The surface this binder covers is made mostly of loops, with a little strand at their edges, and it mixes positively charged side chains with small and polar ones. It belongs to a tail terminator protein from Pseudoxanthomonas. Every structure and binding effect described here comes from computation, and none has been measured.

The target sequence: MASPRTVLLQAVEACLARIQVADGYRTDVGSDVTLEPAPALASEKPIGLLTVVWLRQERPVDSAVLRTHRLTTFRVVAKIPADMDEAQERVDALVSDIERALDGQQAEFPPRYSAPVYQFAEPLAAEPEAGYVGAAVTFTSNIPKQ

The starting design, a 92-residue minibinder: SNSFDPSPFFGDEVEPYIELEVDYSDLGVGDDEDSIEKFFEYIMDEIDKNYENVPLLIFEVSDKTLGVFVKEKDLEEVIKLLKKLGLRIIGV

Folding the sequences together gives this model.
């Protein structure tokens, strides 16, 4: 049986997969989502790639759920080729689509999991030799302790 | 004053959720942290075995009392399970 952390990431991936222009989003990036934390897909510079990683678990803020849940922080990392025209606008569209797909969206999550809550977005550190630019969008969710 | 908001755990606001107050003082659960933690794990495990897809949330209220949020449509079945586990409903 998959751990609650794994179940969370799988549910997040399913939400992100809905990011399609045909469904009213700004991008089609939902076609390029992975749970690999440092994807080596194709071993080349991926274009329009989202990855999802959990960063930490900690005591819930609300003590009512302390015994049953862990406050879990996860991050969606969006990357595009660094040399794309209008890269800042493209990254902004990805950040907006990620927030829209996840913030408050409970429907893809099993019982006992709280809908993700948006925390912040920040640009990825500038690493010109990496060949990509992007942003990371951070959320929290209370998920089962076991 | 200190209300816990369960709404992030429920995806359908059309169906109201109900808060149950549940007494477990008769079950002989020890007062130490480990005993209480194992008790909550046991209750969650029993609920998941019977109602894995039923939206609900168990939370701690006070000494020997826990709360349960459940949607109105599931209330009767959840009450039956809680009573089967030896818990006593003291508020709805």

At the outset, the binder's first helix reaches the target's Arg67, Thr68, Arg112 and Lys145, and its second strand meets the target's Ala64. In a loop near the binder's N-terminus, Phe4 rests on target residues Asp62, Ala64 and Val65, while Phe9 lies against His69, Arg112, Tyr113, Ser114 and Asn142. Every mutation is made in the binder, and each mutant is compared with its parent, the best design up to that point.

The first mutation is Leu56→Phe, in the second strand, where the leucine only grazes the target's Arg112. The mutant's predicted affinity sinks below the parent's. No reliable pose emerges, so there are no new contacts to interpret, though the ring may simply be too bulky. Leu56 stays.

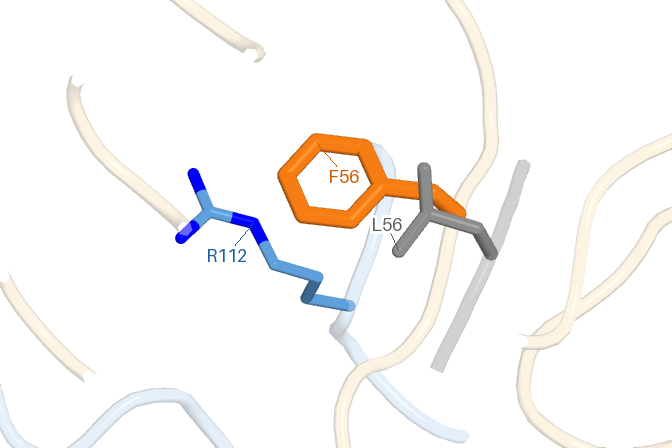
Leu56→Phe beside the target's Arg112, with the old side chain in gray, the new one in orange and the target in blue. These views use one predicted model apiece and draw its polar contacts as dashes; the text follows the consensus of the predictions, so the two can differ.

Phe59→Ile changes a residue on the same strand that rests against the target's Ala64. According to the prediction, this mutant binds better than the parent. Isoleucine keeps the Ala64 contact. Elsewhere, the binder's Glu52 gains a backbone hydrogen bond to the target's Arg112, and its Glu41 stops packing against Lys145. A compact, β-branched side chain suits a strand and may fit here more easily than a ring. This mutant becomes the parent.

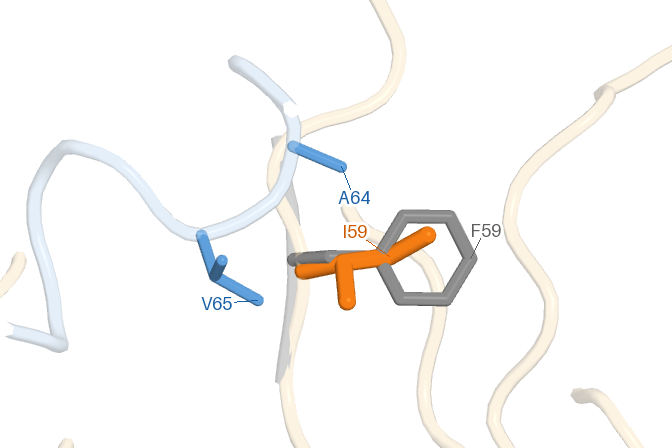
Phe59→Ile with the target's Ala64 and Val65.

Pro8→Lys alters the N-terminal loop, where proline makes a backbone-to-backbone hydrogen bond with the target's Ala115. The mutant is predicted to bind more weakly than the parent. Lysine keeps that bond and adds a backbone hydrogen bond to the target's Gln106, and the binder's Pro55 settles against Pro111. However, the binder's Tyr51, Glu52 and Val54 lose their backbone hydrogen bonds to Arg112. Proline's rigidity may help position the loop, and it stays.

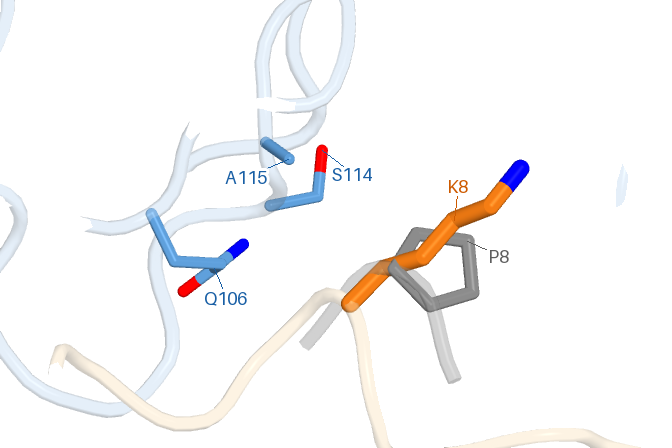
Pro8→Lys with the target's Gln106, Ser114 and Ala115.

Glu37→Asp shortens an acid on the first helix that, in the parent, forms salt bridges with the target's Arg67 and Lys145. With aspartate in place, modelled binding is stronger. The new residue pairs with Arg67 alone. Perhaps a shorter, less mobile side chain holds its charge more steadily beside that arginine, making up for the lost partner. Asp37 is carried forward alongside Ile59.

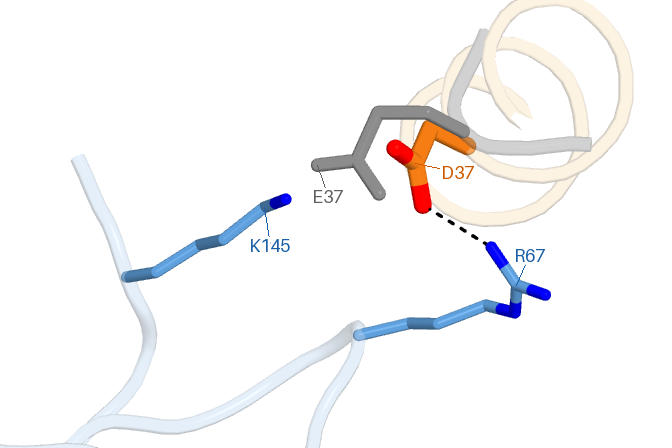
Glu37→Asp with the target's Arg67 and Lys145.

Glu33→Asp makes the same swap one helical turn earlier, at another salt bridge to the target's Arg67. The mutant matches the parent in computed binding. Aspartate keeps the bridge and adds a backbone hydrogen bond to Arg67, while the binder's Met44 loses its packing against the target's Thr68. Gain and loss may roughly cancel in this parent, which is kept.

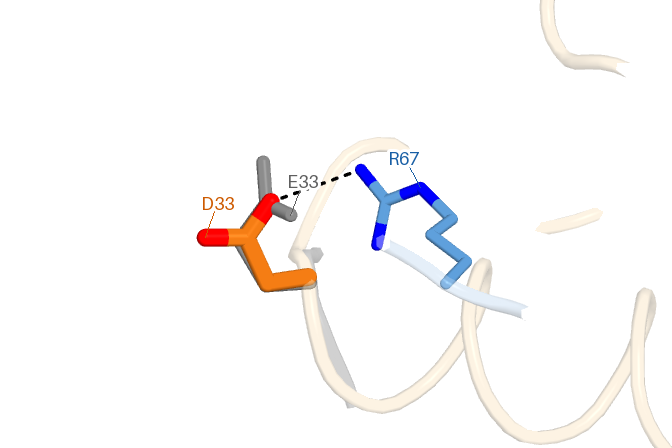
Glu33→Asp with the target's Arg67.

Glu60→Arg reverses a charge on the second strand. The glutamate lies against the target's Arg67, forms a salt bridge with it, and hydrogen-bonds backbone to backbone with Ala64. The mutation is predicted to make the binder far less sticky. The backbone bond survives, but a positive charge now sits close to Arg67, and the binder's Met44 comes off Thr68. Trading attraction for repulsion is the likely cause, and Glu60 stays.

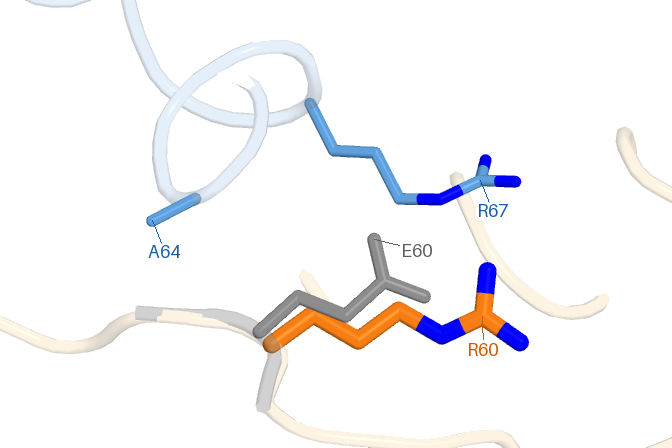
Glu60→Arg with the target's Ala64 and Arg67.

Glu33→Gln keeps the length of this helix residue but removes the charge that pairs with the target's Arg67. Affinity probably falls below the parent's. Glutamine offers the arginine a hydrogen bond in place of the salt bridge, and the binder's Phe40 loses its packing against the target's Thr68. The charge seems to supply something a neutral amide cannot, so the glutamate remains.

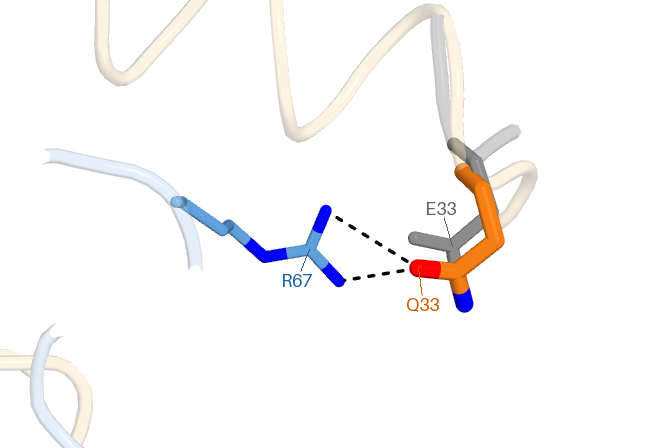
Glu33→Gln with the target's Arg67.

Pro55→Asn sits in the loop before the second strand, where proline just brushes the target's Pro111. The prediction has this mutant binding better than the parent. Asparagine makes equally little contact, but the binder's Ile47 now packs against the target's Arg112 in place of Met44. The benefit may be indirect, with a freer backbone letting the loop and nearby helix settle differently. Asn55 joins Asp37 and Ile59 in the new parent.

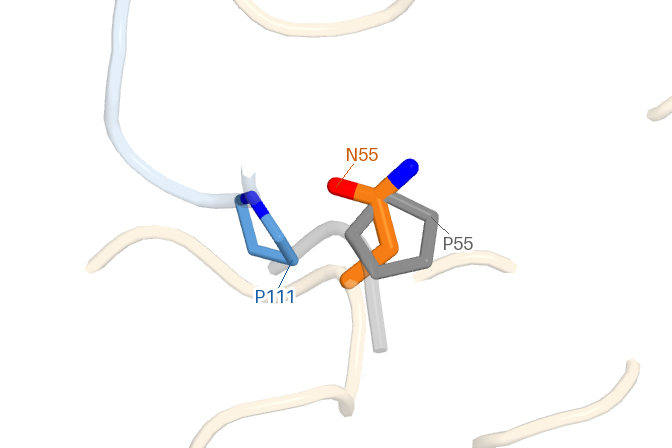
Pro55→Asn with the target's Pro111.

Pro8→Glu puts an acid at the loop position whose backbone bonds to the target's Ala115. Set against the parent, the mutant is expected to bind more weakly. Glutamate keeps that bond, leans on the target's Ser114 and hydrogen-bonds to Asn142. The binder's Phe9 and Met44 also gain contacts, with Gln106 and Arg112 respectively. These additions do not explain the drop. Since both charges fare poorly here, proline's hold on the backbone is probably what matters, and it is retained.

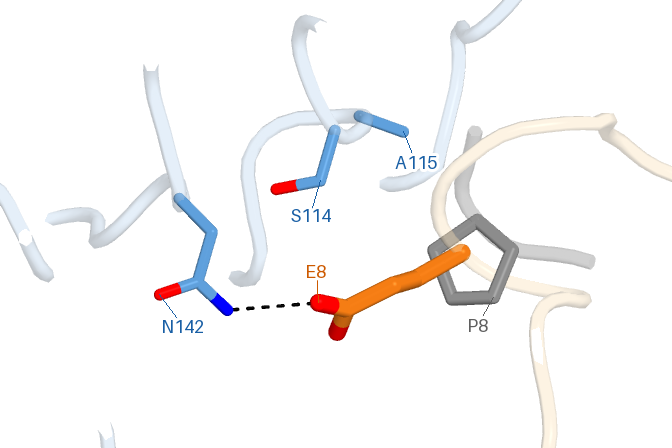
Pro8→Glu with the target's Ser114, Ala115 and Asn142.

Glu33→Asp comes up again, now in the parent carrying Asn55, where the glutamate still pairs with the target's Arg67. This time modelled binding is far weaker. As before, aspartate keeps the bridge and adds a backbone hydrogen bond, and the binder's Met44 leaves Thr68. Now, though, the binder's Ile47 and Glu52 also lose hold of the target's Arg112, while Met44 moves onto it and Asn55 packs against Pro111. The local chemistry is the same in both parents, so the cost may lie in this wider shift. Glu33 stays.

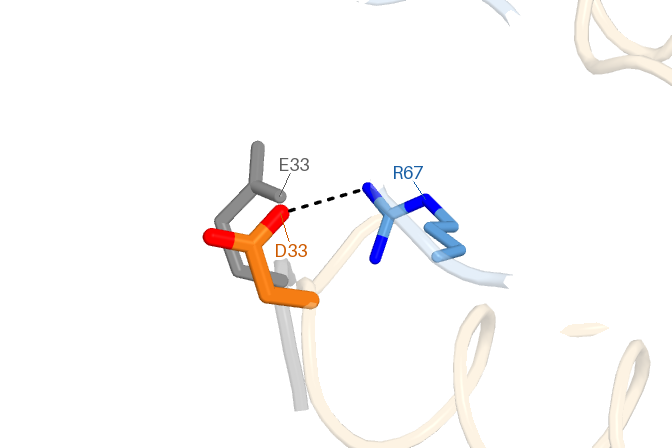
Glu33→Asp in the Asn55 parent, with the target's Arg67.

Ile36→Lys replaces a hydrophobic helix residue that lies against the target's Arg67. The mutant holds level with the parent in predicted binding. Lysine still packs against the arginine, despite bringing a like charge close. The binder's Glu33 gains a backbone hydrogen bond to Arg67, and its Met44 meets Arg112. Lysine's carbon chain may stand in for isoleucine while nearby acids soften the repulsion. The parent is unchanged.

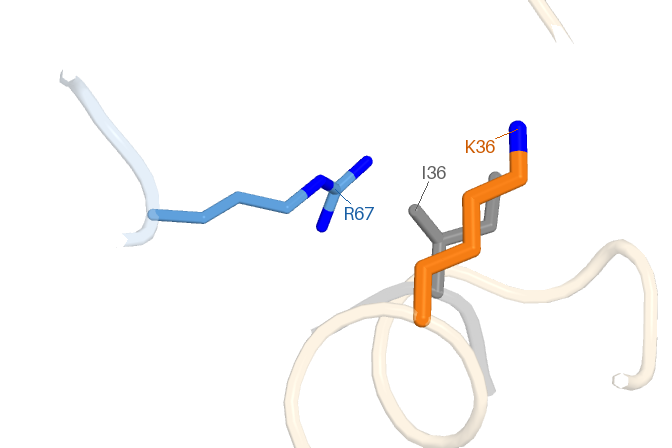
Ile36→Lys with the target's Arg67.

Tyr51→Phe removes the hydroxyl from a loop residue that, in this parent, makes only glancing contact with the target's Arg112. The computed result is a far less sticky binder. Phenylalanine has no lasting contact with the target. The binder's Ile47 and Glu52 let go of Arg112, and its Met44 shifts there from Thr68. The hydroxyl may help organize this loop, although the tyrosine's own contact hardly accounts for so large a loss. Tyr51 is kept.

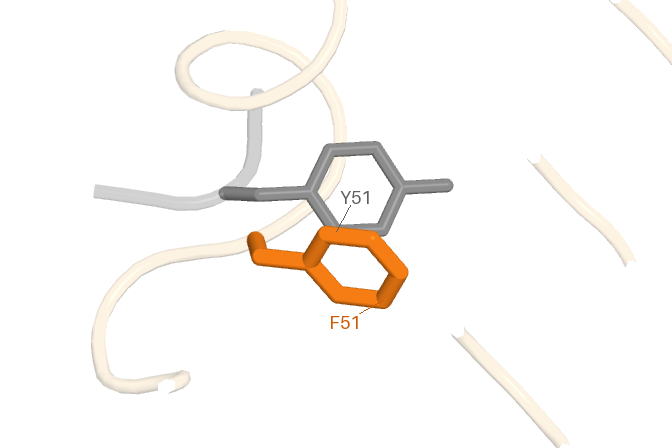
Tyr51→Phe, with no target residue near enough to draw.

Met44→Glu puts a charge on the first helix where methionine rests against the target's Thr68. Affinity probably drops below the parent's. Glutamate only skims Thr68 and Arg112, forming no salt bridge. The binder's Asp37 takes over from Glu41 in pairing with the target's Lys145, and Asn55 packs against Pro111, but Ile47 and Glu52 lose Arg112. The position seems better served by a nonpolar chain, so Met44 stays.

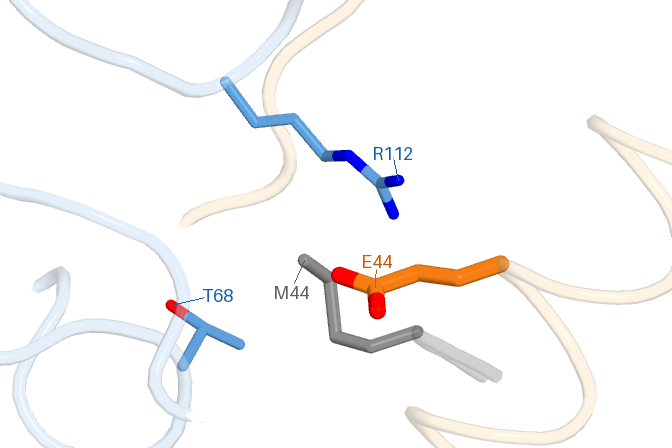
Met44→Glu with the target's Thr68 and Arg112.

Val54→Ser changes a loop residue that makes a backbone hydrogen bond to the target's Arg112. By the prediction, the mutant binds far worse than the parent. Serine loses that bond and merely brushes Pro111. The binder's Ile47, Glu52 and Leu56 all lose Arg112 too, though Met44 gains it. Valine's branched side chain probably supports the loop shape these contacts need, and it is retained.

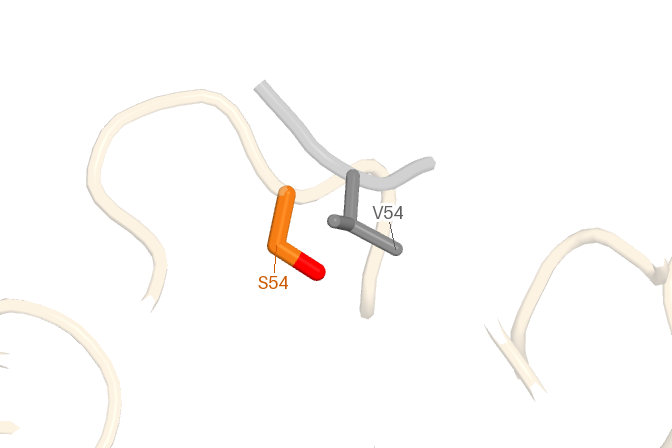
Val54→Ser, with no target residue within drawing range.

Ile58→Val trims a second-strand residue at the fringe of the target's Thr68. Mutant and parent are predicted to bind about equally. Valine's contact is just as faint, while the binder's Phe9 gains a backbone hydrogen bond to the target's Gln106 and its Met44 touches Arg112. Either β-branched residue appears adequate here, and the parent keeps Ile58.

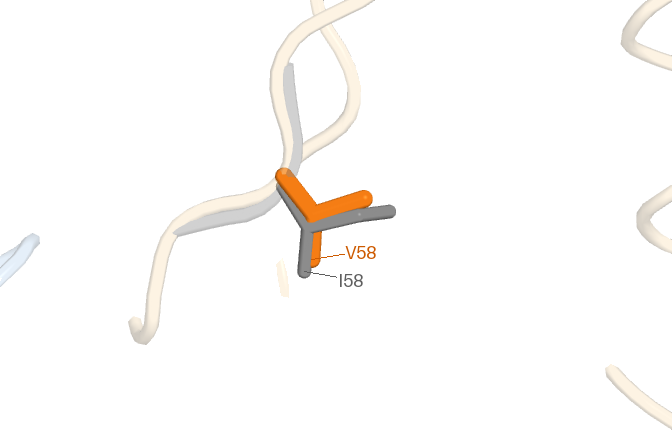
Ile58→Val, with no target residue close enough to show.

Leu66→Met lies in the binder's third strand, where leucine makes no consistent contact with the target. With methionine in place, computed binding is weaker. The new residue also stays clear of the target, yet the binder's Ile47 and Glu52 lose Arg112, and its Met44 moves there from Thr68. The binder's Glu33 and Asn55 gain contacts with Arg67 and Pro111 respectively. Altered packing within the binder may be spreading to the interface. Leu66 stays.

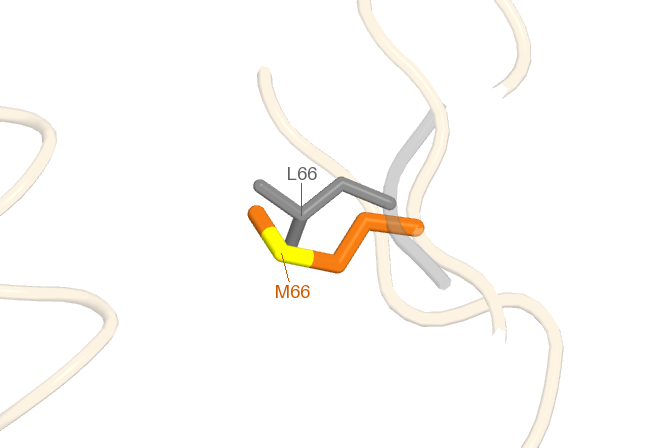
Leu66→Met, with no target residue nearby to draw.

Ile59→Tyr returns a ring to the strand position that rests against the target's Ala64. The mutant falls far short of the parent in predicted binding. Tyrosine still touches Ala64, but the binder's Met44 replaces Ile47 against Arg112. Both aromatic residues fare worse here than isoleucine, which suggests that the shape of the side chain matters more than simply reaching the alanine. Ile59 is kept.

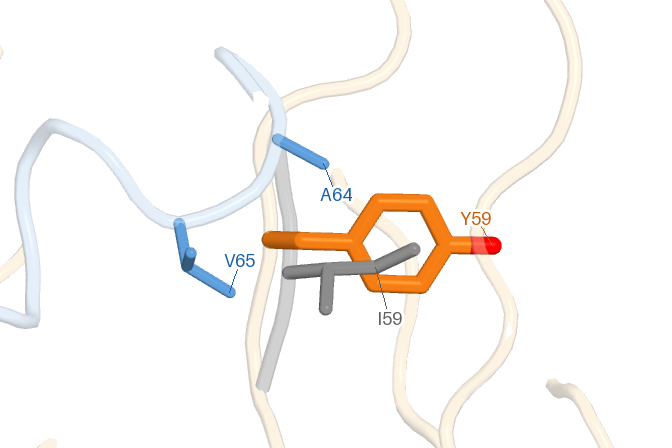
Ile59→Tyr with the target's Ala64 and Val65.

The best design overall carries Glu37→Asp + Pro55→Asn + Phe59→Ile. It is predicted to bind far better than the starting design, and its interface is modelled with confidence.

Its sequence: SNSFDPSPFFGDEVEPYIELEVDYSDLGVGDDEDSIDKFFEYIMDEIDKNYENVNLLIIEVSDKTLGVFVKEKDLEEVIKLLKKLGLRIIGV

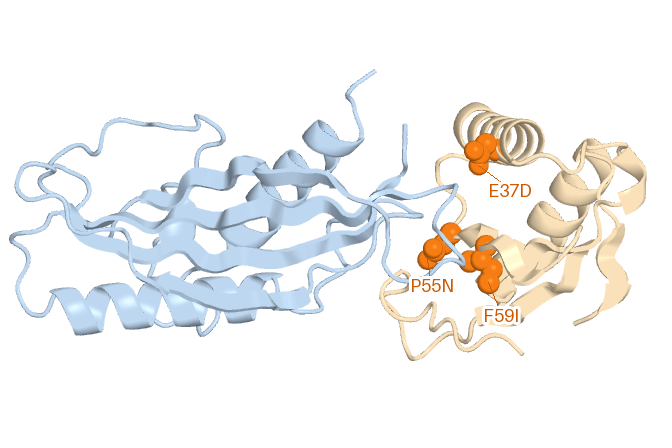
The final complex, with the target in pale blue, the binder in pale orange and the side chains that differ from the start as orange spheres.

The predictions favor a binder that holds the target's Arg67 and Arg112 in different ways. Arg67 wants acids, supplied by the binder's Glu33, Asp37 and Glu60, with Ile36 and Phe40 packed alongside. Neutralizing position 33 or reversing the charge at 60 is disfavored, and shortening 33 is neutral or costly depending on the parent. Lysine is tolerated at 36, where it preserves the packing.

The target's Arg112 takes a salt bridge from the binder's Asp48, packing from Ile47, and backbone hydrogen bonds from Glu52, Val54 and Leu56. The models favor tyrosine at 51, valine at 54, asparagine at 55 and leucine at 56 and 66, probably because they shape the binder around these contacts.

Elsewhere, the predictions favor compact isoleucine over a ring at binder position 59 beside the target's Ala64, methionine over an acid at 44 beside Thr68, and proline over a charged residue at 8 beside Ala115. The binder's Phe4 and Phe9 provide aromatic packing and its Glu41 pairs with Lys145, though none of these is tested by mutation. Above all, the models argue against adding contacts at the expense of backbone shape, or dismissing a residue because it hardly reaches the target.